Engineer: The target is an acyl-CoA thioesterase from a Deltaproteobacteria bacterium: MSQSSLHRCEVELVVPFHDVDAMQVVWHGHYLKYFEIARALLFDQAGIDLYKYHAESGYLFPVVRTSIKHIHPLRYRDRFVCAARVAELRRKIVVDFEIRLAEGGTLCARGRTEQVAIRSHDFKLELAVPDYIRRAMGGGDDN

The starting design is an 82-residue minibinder: DEEIDITFEGVPNSEEVLKYVDQFLREPRISGDNVEFILEIVYDLLKSLPDSHLQYFKLSARFGDDDDSWIDIEIVPLDPDH

Backbone model:
Amino acid sequence: MSQSSLHRCEVELVVPFHDVDAMQVVWHGHYLKYFEIARALLFDQAGIDLYKYHAESGYLFPVVRTSIKHIHPLRYRDRFVCAARVAELRRKIVVDFEIRLAEGGTLCARGRTEQVAIRSHDFKLELAVPDYIRRAMGGGDDN
Amino acid sequence: DEEIDITFEGVPNSEEVLKYVDQFLREPRISGDNVEFILEIVYDLLKSLPDSHLQYFKLSARFGDDDDSWIDIEIVPLDPDH
């Protein structure tokens, strides 16, 4: 596996009772929560705590774009793996997501989130992701 | 494929934004099942933004038809002087 594997993670989850509707299918909005869990792990593995970094640097990283494609439903008690991978670190922090059933690997959903850097004191949008983040998460030059 | 752009000006908080988006989406061009999903994505995006960016921004939503279940939503902070 290439060095870019340091910029991805996987988390295994189980669909809880309160994530499903009356037909025992996960309501699509809960996929955002699953993505957030995997993205937090991705930052943790890079040694980045965005809350601490905000306190030290004055940068905030709001999510400004979210996309999701649903392919196969998740159901109550399904075990699934949510994978998160850094897709870009130049102008935005772009993370790609995949959700697959743990048994059999059936692809259930794909997603993407984009975060921008904003200075917290004047809320000015930064044109590039700070070097500290880029180095810690190891974005390739070809991004 | 469908696309919606809404510009917000002077909206005081995320609750008012969600109310406005909800009312806008109730027009007959969007199915009811997609309304709740779009609102959840908008809520998730808004919780990430500082309140000062709620004063002027554009929300763009793109989504597939009934046979292609995808949604892509973006919030773009705008400078009211432009």
């Amino acid at each position: 596996m290439s060095q870019s594997s340091l910029h991805r993670c996987e988390v295994e989850l189980v669909v809880p009772f309160h994530d499903v509707d009356a037909m025992q299918v996960v309501w699509h909005g809960h996929y955002l929560k699953y993505f957030e869990i995997a993205r937090a792990l991705l930052f943790d593995q890079a040694g980045i705590d965005l809350y601490k970094y905000h306190a030290e640097s004055g940068y905030l990283f709001p999510v400004v774009r979210t996309s999701i494609k649903h392919i196969h439903p998740l159901r109550y008690r399904d075990r699934f793996v949510c994978a998160a991978r850094v897709a870009e670190l130049r102008r935005k922090i772009v993370v790609d997501f995949e959700i697959r059933l743990a048994e059999g690997g059936t692809l259930c959903a794909r997603g993407r989130t984009e975060q921008v850097a904003i200075r917290s004191h004047d809320f000015k949008l930064e044109l590039a992701v700070p070097d500290y983040i880029r180095r810690a998460m190891g974005g390739g030059d070809d991004n | 494929d469908e696309e919606i752009d809404i510009t917000f000006e002077g909206v005081p908080n995320s609750e008012e934004v969600l109310k406005y988006v909800d009312q806008f989406l109730r027009e007959p061009r969007i199915s009811g099942d997609n309304v709740e999903f779009i609102l959840e994505i908008v809520y998730d995006l808004l919780k990430s933004l500082p309140d000062s960016h709620l004063q002027y921004f554009k929300l763009s939503a793109r989504f597939g038809d009934d046979d292609d279940s995808w949604i892509d939503i973006e919030i773009v902070p705008l400078d009211p002087d432009h």

Where does it sit?

Analyst: Along an exposed strand of the target. The binder's third strand pairs with it, with backbone hydrogen bonds running from binder S69, I71, I73 and I75 to target H70, I68, T66 and V64. The binder's second helix lies alongside, covering target W27, H28, G29, L32 and P62, and the following loop reaches target L60, I118 and F123. Every structure and binding change here comes from a prediction model, with nothing measured at the bench. Each trial is compared with the parent sequence, the strongest design up to that point.

Engineer: What does L49M/D68F/E74L do?

Analyst: Binder L49 rests against target P62, while D68 and E74 form salt bridges with target K69 and K92. Predicted binding is far weaker, and the variant has no reliable placement. Trading two acids for greasy side chains beside lysines is a plausible cause, though the three mutations can't be separated.

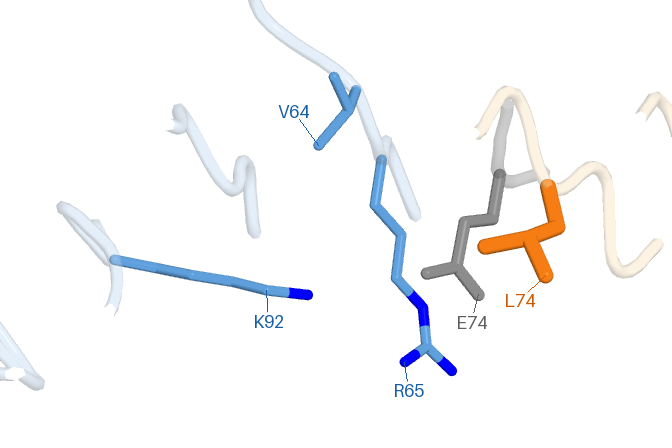
E74L, overlaid on the parent's pose near target V64, R65 and K92, with the old side chain gray, the new one orange and target residues blue. Only one of the repeated predictions is pictured each time, with dashes for its possible hydrogen bonds; some don't hold up in repeat predictions, and the text doesn't count them.

Engineer: And E40D, in the second helix?

Analyst: E40 lies against target W27 and G29. Predicted affinity is essentially unchanged. The shorter acid hydrogen-bonds to W27, perhaps making up for lost packing. The parent keeps E40.

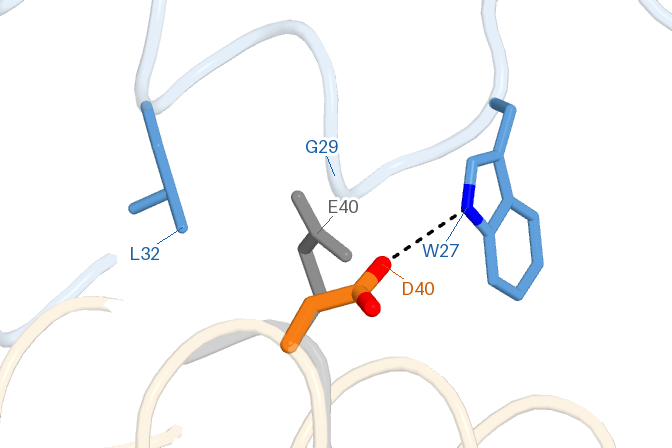
E40D with target W27, G29 and L32.

Engineer: What about E74S alone?

Analyst: E74 leans on target R65 as well as pairing with K92. The variant is expected to be a weaker binder. Serine still touches R65 but loses the salt bridge, suggesting that an acid suits this basic patch.

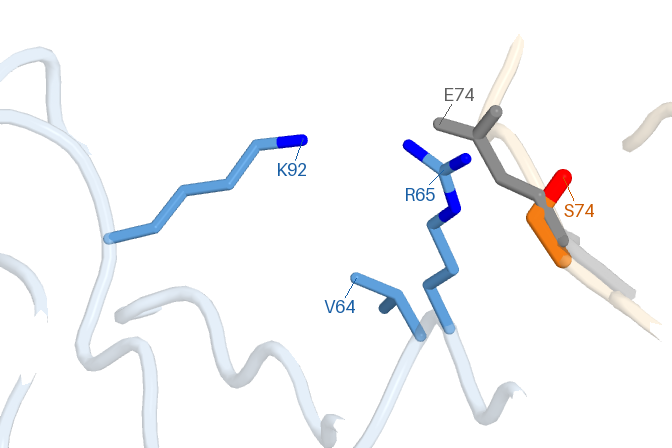
E74S near target V64, R65 and K92.

Engineer: How does L45Q/I73V fare?

Analyst: L45 sits against target V63, V64 and R65, and I73 pairs with the backbone of target T66. Predicted binding is stronger, and this becomes the parent sequence. Q45 still contacts both valines and adds a hydrogen bond to T66, while V73 preserves the strand pairing. The new bond may help, though neither mutation is tested alone. Binder E74 loses its bridge to target K92, so that particular pair seems dispensable.

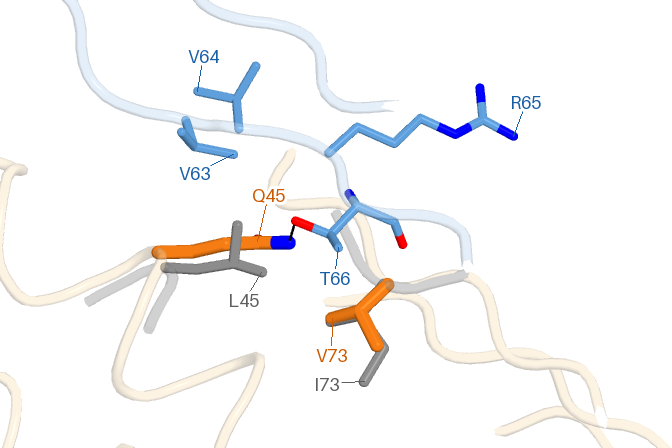
L45Q/I73V beside target V63, V64, R65 and T66.

Engineer: Does reversing a charge with D33R matter?

Analyst: D33, in the second helix, has no consistent contact with the target. Predicted affinity holds level. The arginine only grazes target H28, probably too peripheral to count, and is not kept.

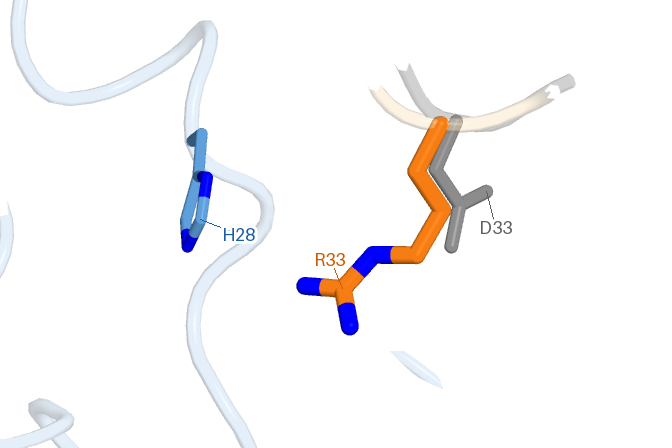
D33R near target H28.

Engineer: One turn along, what about F37L?

Analyst: F37 touches target H28, G29, I68 and H70. Predicted affinity rises, and L37 joins the parent sequence. Leucine contacts just H28 in this model, so added contact is not the explanation. A smaller hydrophobic side chain may let the helix settle more comfortably.

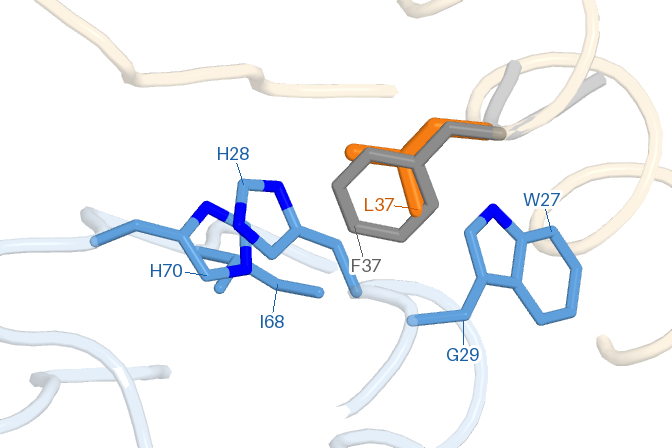
F37L among target W27, H28, G29, I68 and H70.

Engineer: What happens with S69L/D81N?

Analyst: S69 makes a backbone hydrogen bond to target H70, and D81, in the binder's tail, has no lasting contact. Predicted binding is weaker, so both are dropped. L69 retains the bond, and N81 brushes target D122 and K124. Elsewhere, binder H53 leaves target F123 while other contacts form, giving no clear cause.

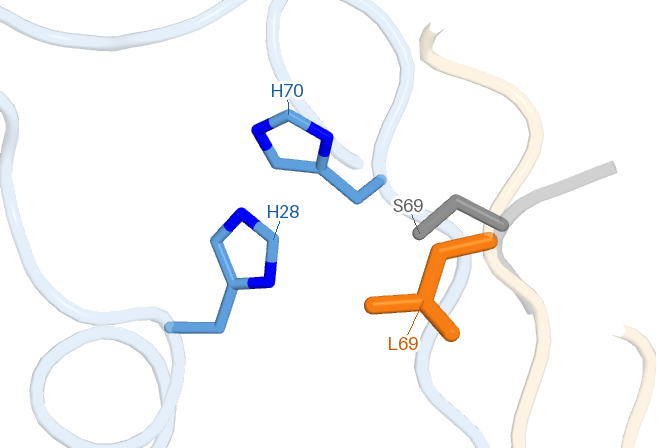
S69L near target H28 and H70.

Engineer: And I41Q?

Analyst: I41 nestles against target L32 and T66, in the middle of the helix's binding face. Predicted affinity falls sharply, and the model cannot place the binder with confidence. A polar amide is probably a poor substitute for a branched hydrocarbon in this sheltered spot.

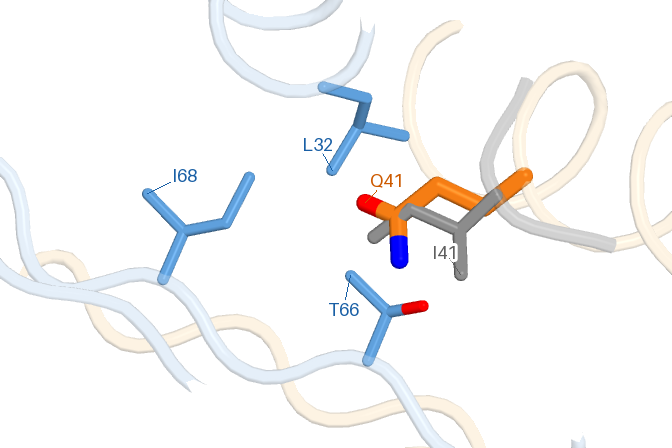
I41Q with target L32, T66 and I68.

Engineer: What comes of E40F/D72E/V73T?

Analyst: In the parent sequence, E40 contacts target W27 and L32. D72 forms a salt bridge with target R65 and a hydrogen bond with S67, and V73 pairs with T66. This variant is expected to be a much weaker binder, with no dependable pose. The bulky ring, the longer acid or the more polar strand residue could each be responsible.

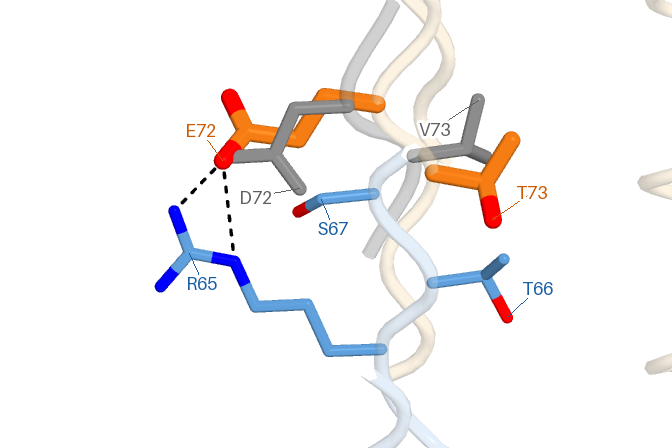
D72E/V73T opposite target R65, T66 and S67.

Engineer: How about L37M/V42S?

Analyst: L37 touches target H28, whereas V42 has no regular partner on the target. Predicted binding is much weaker, and the binder's position becomes uncertain. Serine might undermine the binder's own core, or methionine might fit poorly, and this pair can't tell us which.

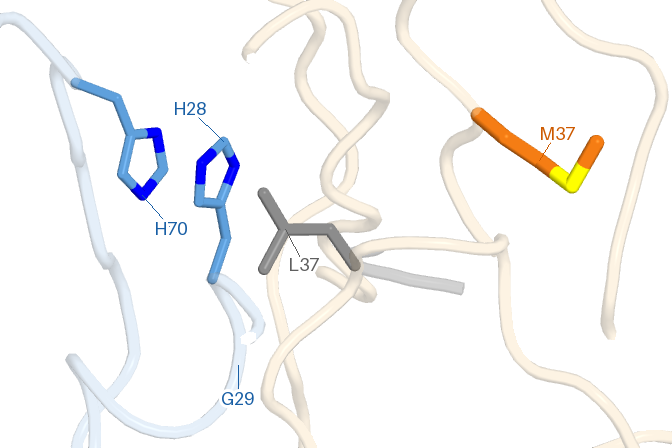
L37M, overlaid on the parent's pose, near target H28, G29 and H70.

Engineer: And Q45K/D72L?

Analyst: Q45 contacts target V63 and V64 and hydrogen-bonds to T66, while D72 engages target R65 and S67. Predicted affinity drops steeply, with no trustworthy arrangement of the complex. Adding a positive charge and removing a negative one, both near R65, is a likely problem.

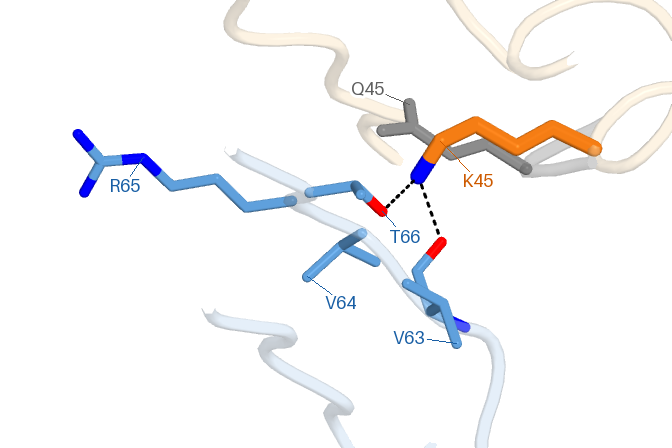
Q45K beside target V63, V64, R65 and T66.

Engineer: What does E36A/S52E/H53M do?

Analyst: Binder E36 only skims target W27. In the loop, S52 has no stable contact and H53 lies against target F123. The variant is expected to be a stronger binder, and all three mutations are carried forward. A36 still skims W27, E52 reaches F123, and M53 contacts both I118 and F123. Binder E74 also gains a salt bridge with target R65. Fuller coverage of the hydrophobic patch may contribute, but the credit belongs to the set.

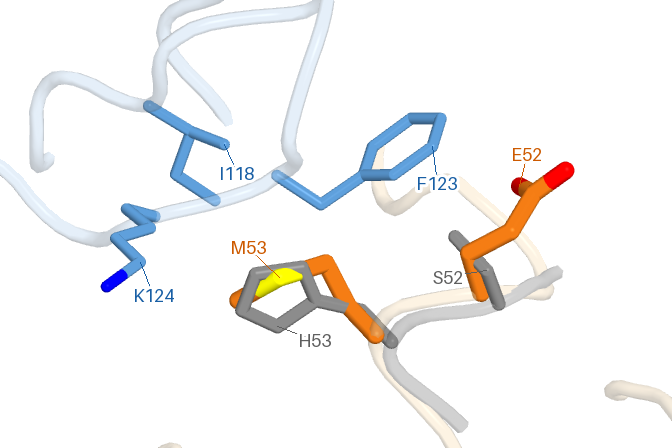
H53M and S52E with target I118, F123 and K124.

Engineer: In the same loop, what about D51P?

Analyst: D51 makes no sustained contact with the target. Predicted binding stays about the same. Proline makes none either, so the loop seems to tolerate it, although binder E40 slips off target L32. D51 stays.

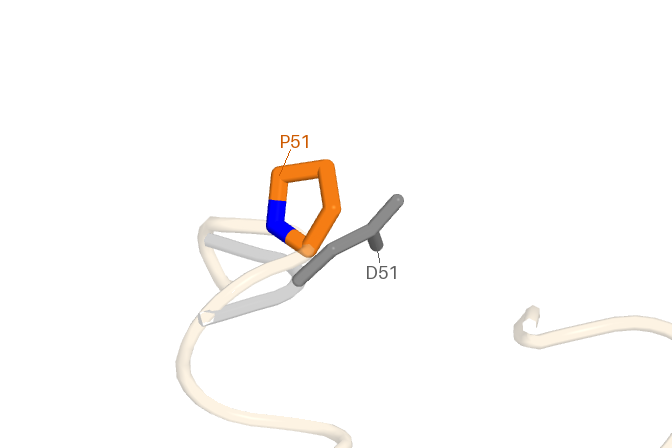
D51P, with no target residue close enough to draw.

Engineer: What does S69L do by itself?

Analyst: S69 still pairs with the backbone of target H70. Predicted affinity falls, this time with only leucine to account for it. The backbone bond survives. Binder E40 loses target L32, but that also happened with D51P at no cost, so the contacts don't explain the result. The loop entering the strand may prefer a small, polar residue.

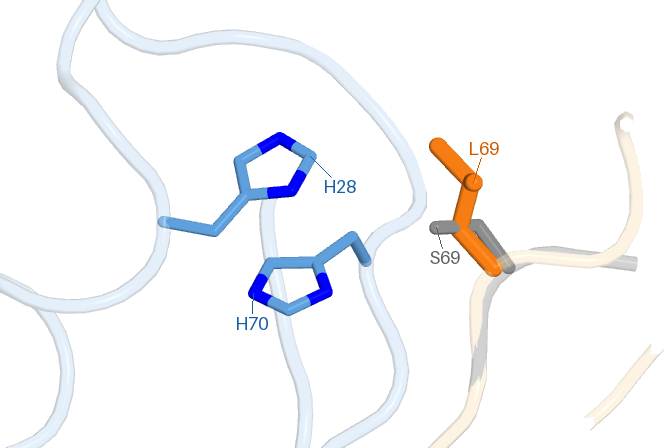
S69L beside target H28 and H70.

Engineer: And E52Q?

Analyst: E52 rests on target F123. There is no appreciable change in predicted affinity. Glutamine makes the same contact, suggesting that the charge matters little here. The parent sequence retains E52.

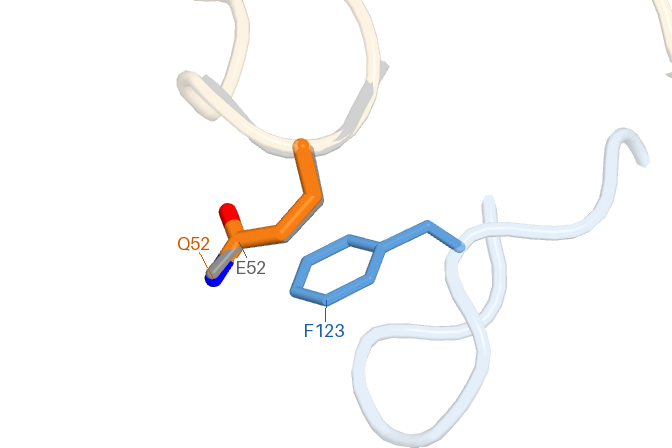
E52Q next to target F123.

Engineer: What about Y20S, in the first helix?

Analyst: Y20 has no persistent contact with the target. Predicted binding is stronger, and S20 enters the parent sequence. Serine stays off the target too, but binder Q45 gains contact with target R65 and a hydrogen bond to the T66 backbone, while binder P50 leaves target L60. The effect is presumably indirect, perhaps a shift in how the binder's helices sit.

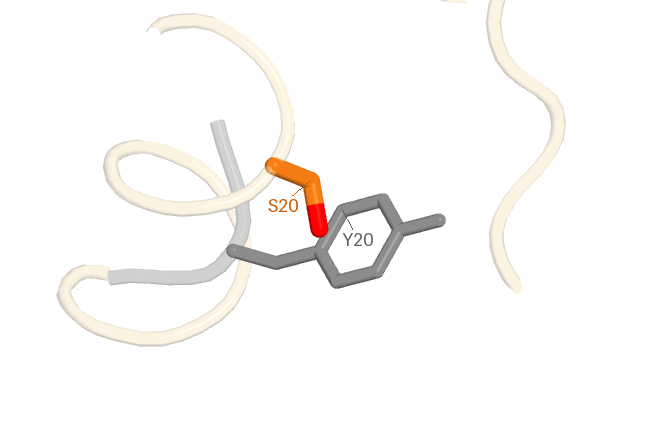
Y20S, with no target residue near enough to show.

Engineer: How does L37M/E40D/L78K turn out?

Analyst: L37 now touches target H28 and I68, E40 touches W27, and L78 has no settled contact. This one is expected to be a weaker binder and is set aside. M37 exchanges I68 for H70, and neither D40 nor K78 holds on to the target. Binder S48 loses a hydrogen bond to the backbone of target V63, while binder M53 and P77 pick up target L125. A looser helix is a possible reason, but no single mutation can be blamed.

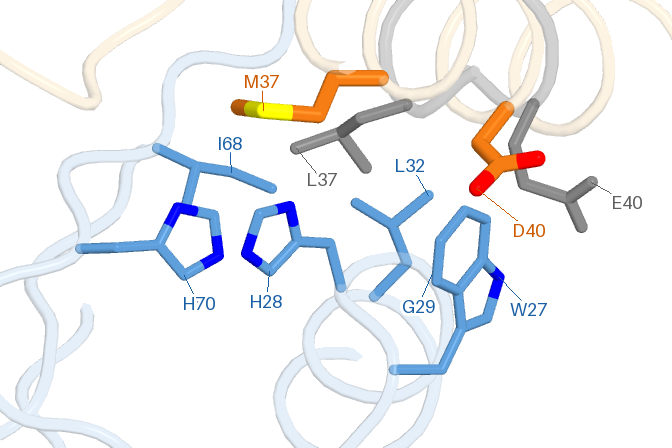
L37M/E40D among target W27, H28, G29, L32, I68 and H70.

Engineer: What does I41Q do in the current parent?

Analyst: I41 still sits against target L32 and T66. Predicted binding is again far weaker. This time there is a pose to inspect: Q41 touches L32 and hydrogen-bonds to the T66 backbone, while binder Q45 loses target V63. The added bond apparently can't repay the cost of replacing hydrophobic packing with a buried amide.

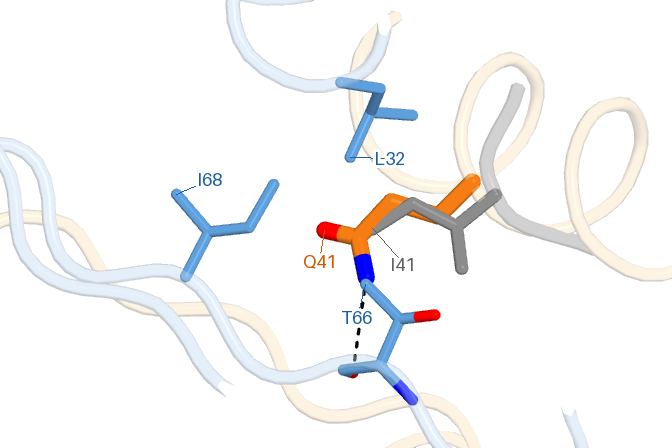
I41Q against target L32, T66 and I68.

Engineer: And R62Y/S69T?

Analyst: Binder R62, on the second strand, lies near the like charge of target R65, and S69 pairs with target H70. Predicted affinity falls a long way, so the parent sequence stands. Y62 makes no steady contact, and T69 keeps the pairing while adding a hydrogen bond to the H70 backbone. These contacts don't account for the loss. Position 69 may dislike extra bulk, as leucine suggested, but R62Y could be responsible too.

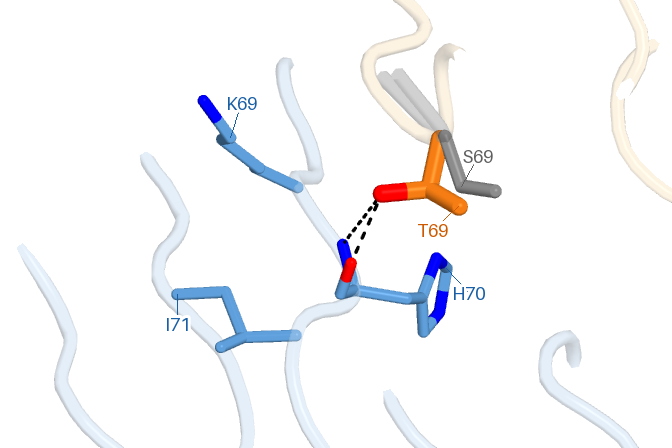
S69T near target K69, H70 and I71.

Engineer: Which design comes out best overall?

Analyst: The one carrying Y20S/E36A/F37L/L45Q/S52E/H53M/I73V: DEEIDITFEGVPNSEEVLKSVDQFLREPRISGDNVALILEIVYDQLKSLPDEMLQYFKLSARFGDDDDSWIDVEIVPLDPDH

Its interface is modelled with confidence, and its predicted binding is far stronger than the starting design's.

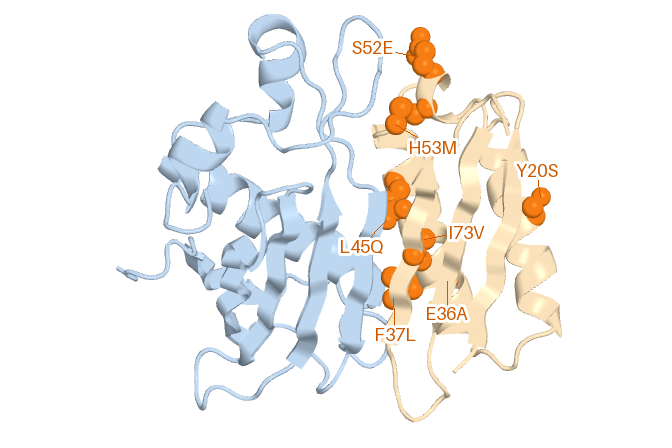
The final complex, with the target pale blue, the binder pale orange and side chains that differ from the start shown as orange spheres.

Engineer: So what does this target want from a binder?

Analyst: The predictions favor a strand paired with the target from V64 to H70, using binder positions 69, 71, 73 and 75. They also favor acids at 68, 72 and 74, facing target K69 and R65, though only 74 is tested alone.

On the helix, they favor hydrophobic isoleucine at 41 against target L32 and T66, and leucine over phenylalanine at 37 beside target H28. Glutamine at 45, introduced with V73, offers both packing and hydrogen bonds to target T66. The loop covers target P62, I118 and F123, with methionine at 53 part of a favorable set and either glutamate or glutamine acceptable at 52. Away from the interface, serine is preferred to tyrosine at 20.

The predictions argue against glutamine at 41, leucine in place of serine at 69, and combinations that strip acids from beside the target's basic residues. An extra hydrogen bond alone is no assurance of stronger predicted binding.